An antibody Fv against a 4'-phosphopantetheinyl transferase domain-containing protein from Agaricomycetes

Target: MGVLGIGIDLLHIPRFRAVLARRGPTKMVQRILTAKERDEYLTLREDAHRLRFLGVRWAVKEAAYKALYPSFRLTWKDLSFTREGASPKPILNLESPTPGNPHLKMHASVSHDGEYIIAQVLAEHLP
Starting binder: VH: QVQLQQSGAELMNPGASVKISCKSTGYTFRNYIIEWVKQRPGHGLEWMGEIDFYFGLTNHNEKFKGKAIFTADASSNTAYMELSSLTSEDSAVYYCARSLNPKNQALAYWGQGTLVTVSA VL: DVLMTQTPLSLPVSLGDQASISCRSSQTVPPGDPSSYFEWYLQKPGQSPKLLIYKISNRFSGVPDRVSGSGSGTDFTLKISRVEAEDLGVYYCFQFHKGRLTFGGGTKLEIK

This is the structural model for those sequences.
């Protein structure tokens, strides 16, 4: 038992905005976000808040992929970064349970400053 | 649709190295993994390892650590496998293969195979 | 490591017969688990392998409905209801499990 992996992702917001513009922001939202995440995204009114919301989920999910590679072949929709219950911050969850590995736990931390978002994910196997 | 084009057949001396390419054509959103598969004449398929094209992360079948090196050039959509210290046991057809899409990891796309023959 | 056992090694048939190929894995394939999944491939003589079945029972595009996959846990079966000449070749079962990719030993479907 112990750490399966650590992943980190650094996202430059202006570069991310350019990627969204080139690929189509609506298509990217549909591809990256789960239904619960998309519902929250749509409540945001300012473009800057929407961009940050999406950038955070992108960075967290990239970090999670790196933390779990090669054991898991995760897609964007396999992961959700949402507030649950009375939690003061979003929690990273695997949407598809893994009966052969039911003790997967993920810990995510996100920081942003200026034009950057950084996300770190630690994945561990619990007993 | 995605097509995988591999480099041509190679006739090699023992002890040499060979580098096989696998060029992916067609548009993909982002991350895909190229698998490398070995098939000796008259034998079944044997997974050698893989490379995640976007992040450059690799995963080996332990048997092929030290034998095979996987690299990728995202700008040309080309994956490479280099085989070193060739022996007659390395004489085989080598395939590259790729998943269907991010939602389905099944190996829907296969290269045509590259025959490597190591002279005795 | 994952151990994949296919039976039979060779399956001679007459055209029109039903064919059944078995595969047993040492590792369970739970439904919906992104760390473990099971597939079938066909390799015709002189050709690259081709995907037939993914996620145990889903036919890939272009695969005729006479070809079906089933099974659960560690035991899996590929069936061909009426064998045609284009079905001949070597069938491989396959499992991804926690970063390990494993092919079965193969079953050669051939004419009597």
């Amino acid at each position: 038992m112990g750490v399966l992996g650590i992943g980190i992702d650094l996202l430059h917001i202006p570069r991310f905005r350019a990627v969204l513009a080139r690929r189509g922001p609506t298509k990217m939202v549909q591809r990256i976000l789960t239904a619960k995440e998309r519902d929250e995204y749509l409540t945001l009114r300012e473009d800057a808040h929407r961009l940050r919301f999406l950038g955070v989920r992108w960075a967290v999910k990239e970090a999670a992929y790196k933390a779990l590679y090669p054991s898991f072949r995760l897609t964007w929709k396999d992961l959700s970064f949402t507030r649950e219950g009375a939690s003061p911050k979003p929690i990273l969850n695997l949407e598809s349970p893994t009966p052969g590995n039911p003790h997967l736990k993920m810990h995510a931390s996100v920081s942003h400053d200026g034009e950057y978002i950084i996300a770190q994910v630690l994945a561990e196997h619990l007993p | 649709q995605v097509q995988l084009q591999q480099s041509g057949a190679e006739l090699m001396n023992p002890g040499a190295s060979v580098k096989i390419s696998c060029k992916s054509t067609g548009y993909t959103f982002r991350n895909y993994i190229i698998e490398w598969v070995k098939q000796r004449p008259g034998h079944g398929l044997e997974w050698m390892g893989e490379i995640d094209f976007y992040f450059g992360l690799t995963n080996h079948n332990e048997k092929f650590k030290g034998k095979a090196i996987f690299t990728a050039d995202a700008s040309s959509n080309t994956a490479y496998m280099e085989l070193s210290s060739l022996t007659s046991e390395d004489s085989a057809v080598y395939y590259c293969a790729r998943s269907l899409n991010p939602k389905n990891q099944a190996l829907a796309y296969w290269g045509q195979g590259t025959l490597v023959t190591v002279s005795a | 490591d994952v151990l994949m056992t296919q039976t039979p090694l060779s399956l001679p048939v007459s055209l029109g017969d039903q064919a059944s190929i078995s595969c047993r894995s040492s590792q369970t394939v739970p439904p919906g688990d992104p760390s473990s999944y099971f597939e079938w491939y066909l390799q015709k003589p002189g050709q690259s392998p081709k995907l037939l079945i993914y996620k145990i029972s889903n036919r890939f595009s272009g695969v005729p409905d006479r070809v079906s996959g089933s099974g659960s846990g560690t035991d899996f079966t590929l069936k061909i209801s009426r064998v045609e000449a284009e079905d001949l070749g070597v069938y491989y079962c396959f499992q991804f499990h926690k970063g390990r990719l494993t092919f079965g030993g193969g079953t050669k479907l051939e004419i009597k």

Every structure and every binding outcome here was computed, and none was measured. H: and L: mark the binder's heavy and light chains, each numbered sequentially; residues without a prefix belong to the target.

1. The first step combined H:F55L + H:L107F + L:P34R + L:Y37S. H:F55 had lain against E62, Y65 and K66, L:P34 against F72 and L74 with a backbone hydrogen bond to R73, and L:Y37 against R73; H:L107 had no steady contact. All told, the four-replacement variant was predicted to bind the target more strongly, and it became the parent. L:R34 kept the backbone bond and formed a salt bridge with D78, while H:L55 still covered Y65 and K66. L:S37 touched nothing steadily, and H:F107 only grazed R73. The new charge pair with D78 is a likely contributor, though the replacements were not separated.

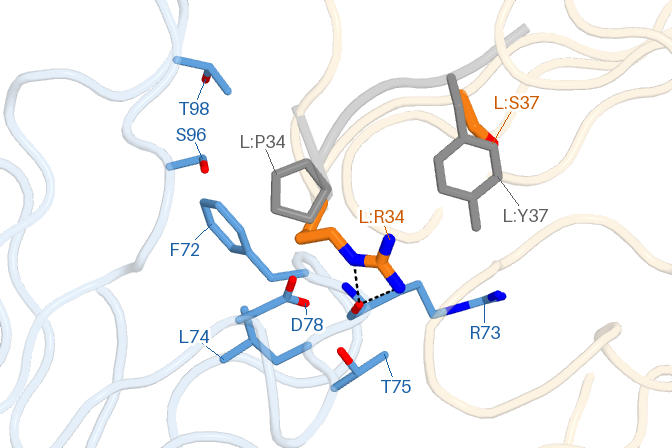
Close-up of L:P34R and L:Y37S, old side chains gray, new ones orange and target residues blue, including F72, R73, L74 and D78. The close-ups each come from a single predicted structure, whose polar contacts are dashed; a bond that most other predictions lack is treated as absent in the text.

2. This step combined H:N31Y + H:D52Y + H:T58S + L:P31G. In the parent, H:N31 rested on W76, H:D52 hydrogen-bonded to Y65, and H:T58 made slight contact with Y69; L:P31 had no steady contact. Following these replacements, the complex with the target was predicted to be much less stable, so the parent stayed. The model no longer settled on a reliable arrangement, leaving no new contacts to read. Losing the negative charge of H:D52 beside Y65 may have contributed.

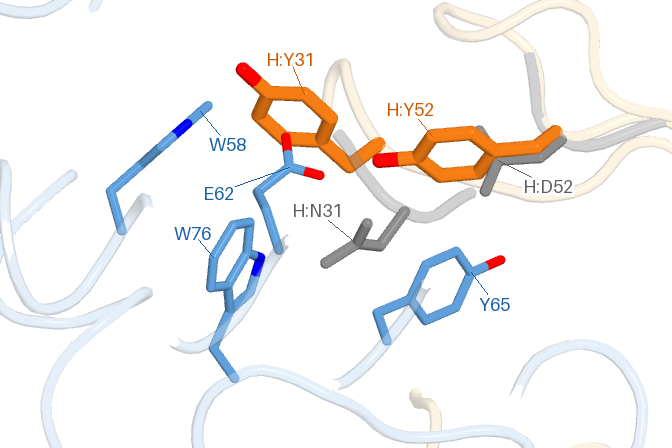
Close-up of H:D52Y and H:N31Y, with the variant laid onto the parent's pose and target W58, E62, Y65 and W76 drawn.

3. Here the replacements were H:Y32I + L:P30V + L:F60A, at three positions without steady target contacts. Predicted binding went up with this set, which was carried forward as the parent. None of the new side chains touched the target steadily either. Elsewhere, H:N101 gained contact with T75, while H:Y27 lost R31 and H:F29 lost W76. These contacts do not explain the gain.

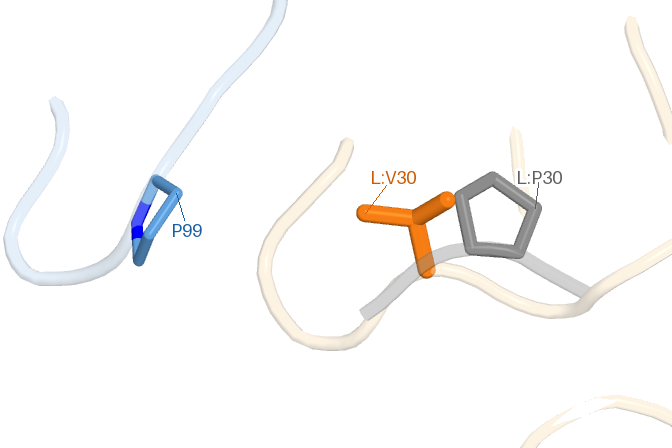
Close-up of L:P30V, with target P99 drawn.

4. The step was H:T28D + H:N59G + L:R34Y + L:F96Y. H:T28 brushed R23, H:N59 lay on Y69 and P70, L:R34 held its salt bridge with D78, and L:F96 covered S71 and R73. The variant's predicted affinity was flagged down, by a wide margin, and the parent was kept. No dependable interface was modelled. Tyrosine at L:34 cannot supply the positive charge that faced D78, a plausible part of the loss.

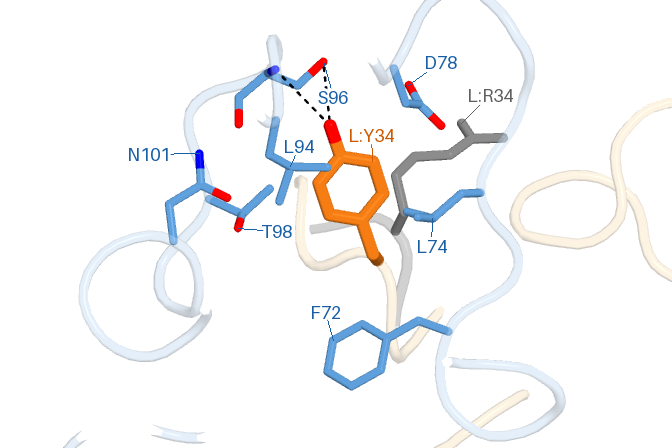
Close-up of L:R34Y, with target F72, L74, D78 and L94 among the residues drawn.

5. Next came H:R30K + H:D52N + H:N101A + L:L101Y. H:R30 packed against W58 and W76 and paired with E62; H:D52 hydrogen-bonded to Y65; the H:N101 side chain bonded to the backbone of L74 and touched R73 and T75; L:L101 skimmed R73. All told, this variant was predicted to bind the target far more weakly, and the parent stood. Its placement on the target was too uncertain to assign contacts. Lysine kept the charge at H:30, so charge loss there is not the explanation; alanine's lack of a polar group at H:101 may be part of it.

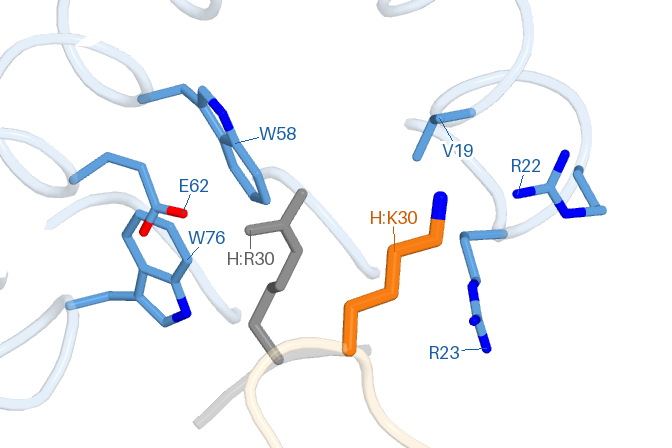
Close-up of H:R30K, with the variant laid onto the parent's pose and target W58, E62 and W76 among the residues drawn.

6. This step tried H:T28I + H:L57I + L:F96R. H:T28 touched R23 lightly, H:L57 sat on Y69, and L:F96 covered S71 and R73. Following the replacements, the complex was predicted to be less stable, and the parent remained. H:I28 and H:I57 kept their predecessors' contacts, but L:R96 brought a positive charge close to R73. The salt bridges from H:E35 and H:E50 to R73 disappeared, despite new contacts from H:F29 to W76, H:I33 to Y69 and H:Q105 to R73. Repulsion between the two arginines is the likely reason.

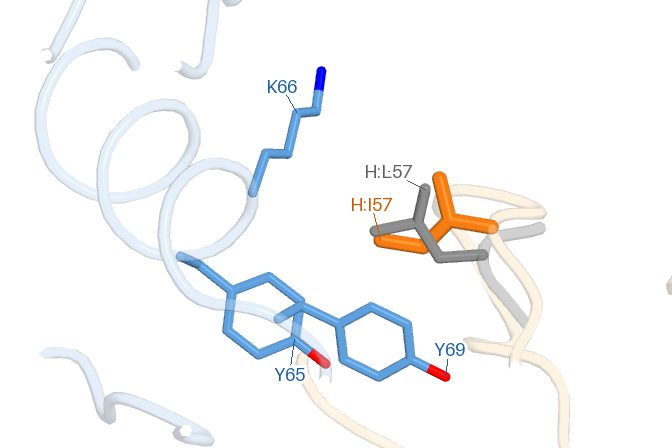
Close-up of H:L57I, with target Y65, K66 and Y69 drawn.

7. The replacements were H:I33H + H:N59D + L:S35P + L:L101K. H:I33 packed on R73, H:N59 on Y69 and P70, and L:S35 on F72, while L:L101 grazed R73. Predicted binding went down sharply, so the parent was retained. The model gave no trustworthy contacts for the variant. A lysine at L:101 would add positive charge near R73, which may have hurt, but the set cannot be untangled.

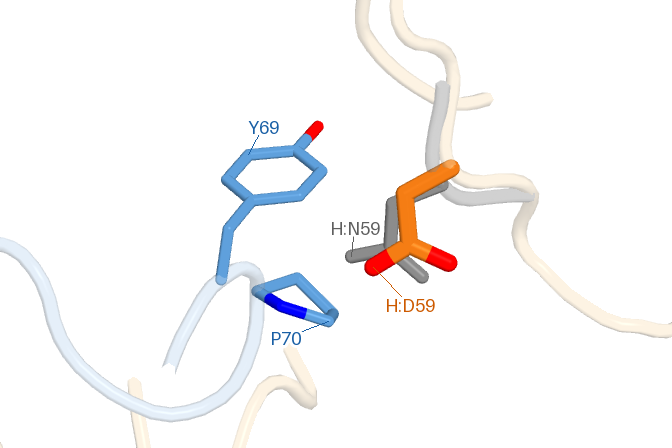
Close-up of H:N59D, with the variant laid onto the parent's pose and target Y69 and P70 drawn.

8. This step joined H:N31L + H:T58G + L:S35P + L:F96H. H:N31 lightly touched Y65, L74, T75 and W76; H:T58 brushed Y69; L:S35 lay on F72; and L:F96 covered S71 and R73. The modelled affinity was again flagged far down, and the parent did not change. As in step 7, no reliable pose emerged. L:S35P is common to both steps, which makes it suspect without isolating it.

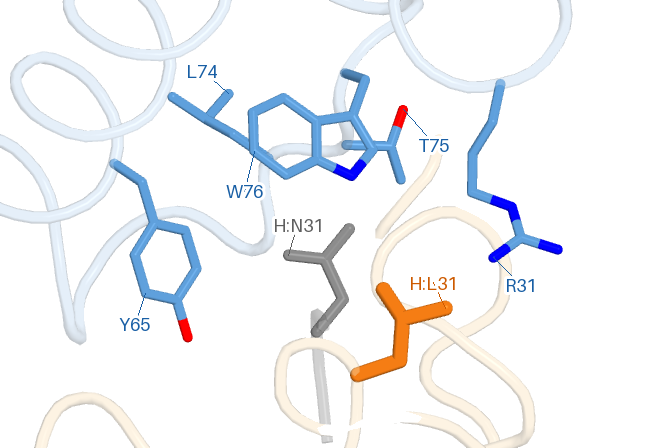
Close-up of H:N31L, with the variant laid onto the parent's pose and target Y65, L74, T75 and W76 among the residues drawn.

9. Here H:T28S + H:N59A + L:V30L were combined. H:T28 made slight contact with R23, H:N59 lay on Y69 and P70, and L:V30 had no steady contact. All told, the variant was predicted to bind the target much more weakly, and the parent was kept. This time the interface could be read: H:A59 held P70 but lost Y69, and L:R34 lost L74. H:S28 still brushed R23, and L:L30 touched nothing steadily. Alanine's smaller side chain probably accounts for the lost Y69 contact, though perhaps not for the whole drop.

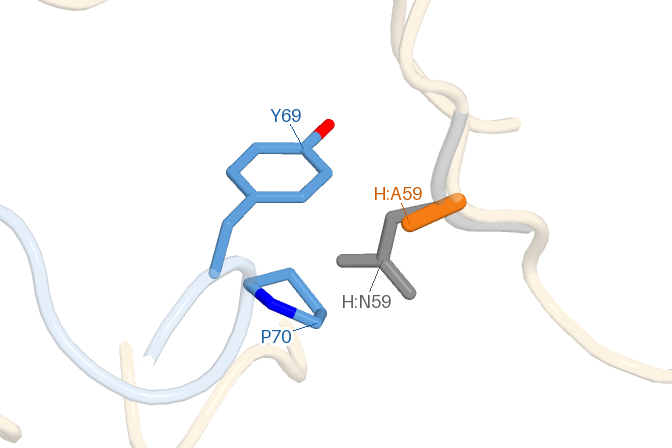
Close-up of H:N59A, with target Y69 and P70 drawn.

10. The step was H:E35Y + H:L57Q + L:R34N. H:E35 formed a salt bridge with R73, H:L57 sat on Y69, and L:R34 paired with D78. Following these replacements, the complex was predicted to be less stable, and the parent stayed. H:Y35 and L:N34 made hydrogen bonds where the salt bridges had been, and H:Q57 kept Y69. H:K103 gained a salt bridge with D78 and H:N31 gained Y65, while H:N101 lost T75. Exchanging two charged side chains for neutral ones is the likeliest cause.

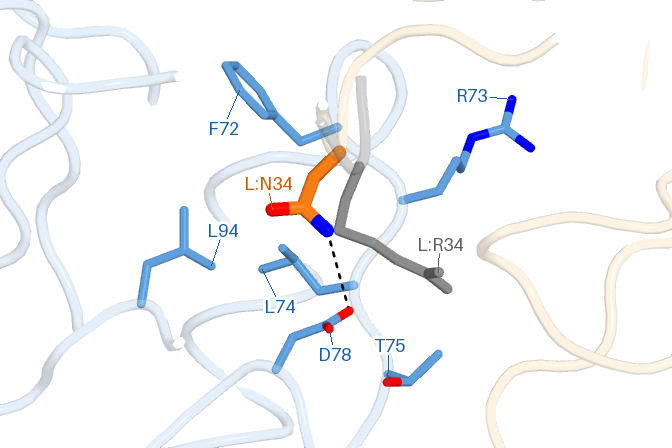
Close-up of L:R34N, with target F72, R73, L74 and D78 among the residues drawn.

11. This step brought together H:F29L + H:L55F + H:L57Q + L:G99E. H:F29 packed against V19, R23, M28 and W58, H:L55 against Y65 and K66, and H:L57 against Y69; L:G99 skimmed P70 and S71. Predicted binding dropped sharply, leaving the parent in place. H:L29 gained R31 but gave up V19 and R23. H:F55 regained E62, H:Q57 kept Y69, and L:E99 lay on P70. Elsewhere, the H:E35 salt bridge and the L:R34 backbone bond, both to R73, were lost. The smaller, non-aromatic leucine at H:29 may have contributed.

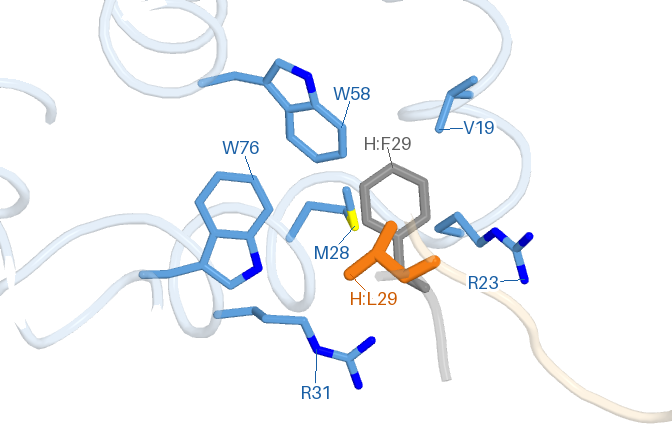
Close-up of H:F29L, with target V19, R23, M28, R31, W58 and W76 drawn.

12. The replacements were H:R30L + H:E50F + H:L55E. H:R30 paired with E62 and packed on W58 and W76; H:E50 hydrogen-bonded to Y69 and formed a salt bridge with R73; H:L55 covered Y65 and K66. The computed affinity was flagged down by a large margin, and the parent held. No contacts could be assigned with confidence. Phenylalanine at H:50 cannot offer R73 a negative charge, a probable part of the loss.

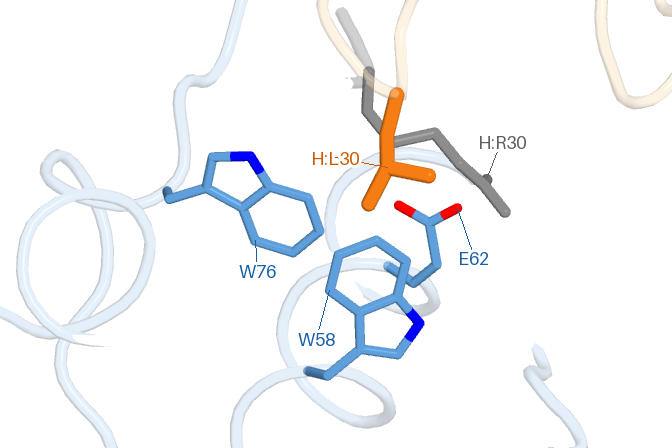
Close-up of H:R30L, with the variant laid onto the parent's pose and target W58, E62 and W76 drawn.

13. This step set H:L57I + L:P31I + L:L101I. H:L57 sat on Y69, the backbone of L:P31 hydrogen-bonded to T98, and L:L101 grazed R73. All told, the variant was predicted to bind the target more weakly, and the parent remained. H:I57 and L:I101 kept their contacts, but L:I31 lost the bond to T98. New contacts from H:F29 to W76, H:N31 to Y65 and H:I33 to Y69 did not make up the difference. The missing backbone bond may explain some of it.

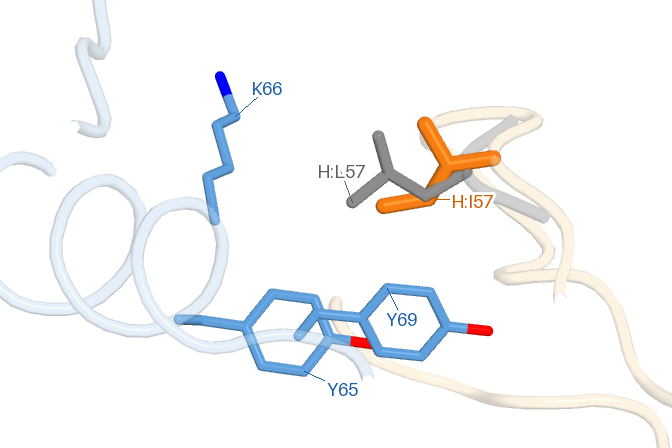
Close-up of H:L57I, with target Y65, K66 and Y69 drawn.

14. The step was H:L55F + H:T58N + L:P31L + L:F96M. H:L55 covered Y65 and K66, H:T58 brushed Y69, the backbone of L:P31 bonded to T98, and L:F96 lay on S71 and R73. Following the replacements, the complex was predicted to be less stable, and the parent was kept. H:F55 regained E62 and H:N58 still brushed Y69, but L:L31 lost T98 and L:M96 lost S71. H:K103 gained a salt bridge with D78, L:R34 exchanged L74 for L94, and H:N101 lost T75. Methionine's lack of an aromatic ring may have weakened the cover over R73.

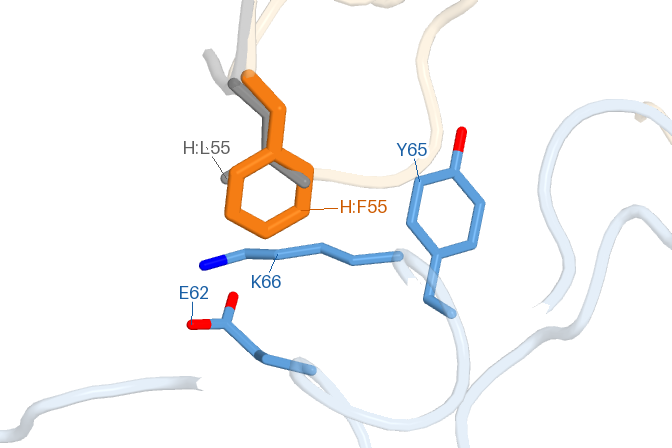
Close-up of H:L55F, with target E62, Y65 and K66 drawn.

The overall best was the parent set at step 3, predicted to bind far more strongly than the starting binder.

Final binder: VH: QVQLQQSGAELMNPGASVKISCKSTGYTFRNIIIEWVKQRPGHGLEWMGEIDFYLGLTNHNEKFKGKAIFTADASSNTAYMELSSLTSEDSAVYYCARSLNPKNQAFAYWGQGTLVTVSA VL: DVLMTQTPLSLPVSLGDQASISCRSSQTVVPGDRSSSFEWYLQKPGQSPKLLIYKISNRASGVPDRVSGSGSGTDFTLKISRVEAEDLGVYYCFQFHKGRLTFGGGTKLEIK

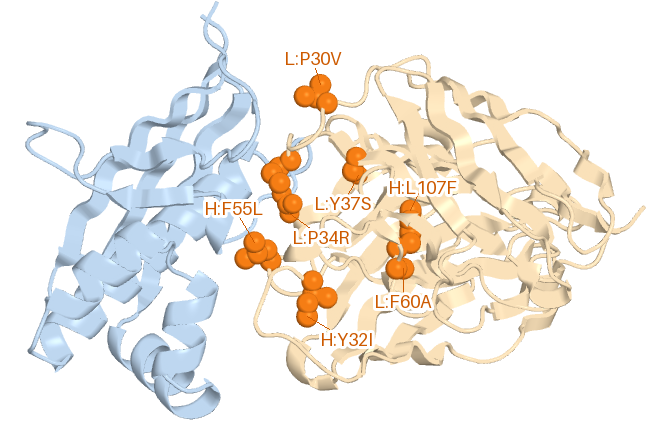
The whole final complex, target pale blue and binder pale orange, with side chains that differ from the start shown as orange spheres.

What the predictions favor is a binder that matches this target's charges. R73 is the centre: H:E35 and H:E50 supply negative charge, and L:F96 lies over it as an uncharged aromatic. Every replacement tried at these positions came in a losing set, and the clearest warning is against adding positive charge beside R73, as L:F96R did. On the other side, L:R34 suits D78, and neither tyrosine nor asparagine held up there. H:R30 pairs with E62 beside W58 and W76; even lysine appeared in a losing set.

Around these charges, H:F29 favors an aromatic side chain against V19, R23, M28 and W58. H:D52 favors an acid at Y65, and H:N101 a polar side chain that reaches the backbone of L74. H:N59 is best left as asparagine over Y69 and P70, since glycine, aspartate and alanine all fell in sharply weaker sets. Leucine is favored at H:55 and H:57, though the alternatives at H:57 kept their contact with Y69, so contacts alone do not show why. On the light chain, L:P31 and L:S35 are better left alone. Almost all of this rests on replacements made together, so each position's own share remains uncertain.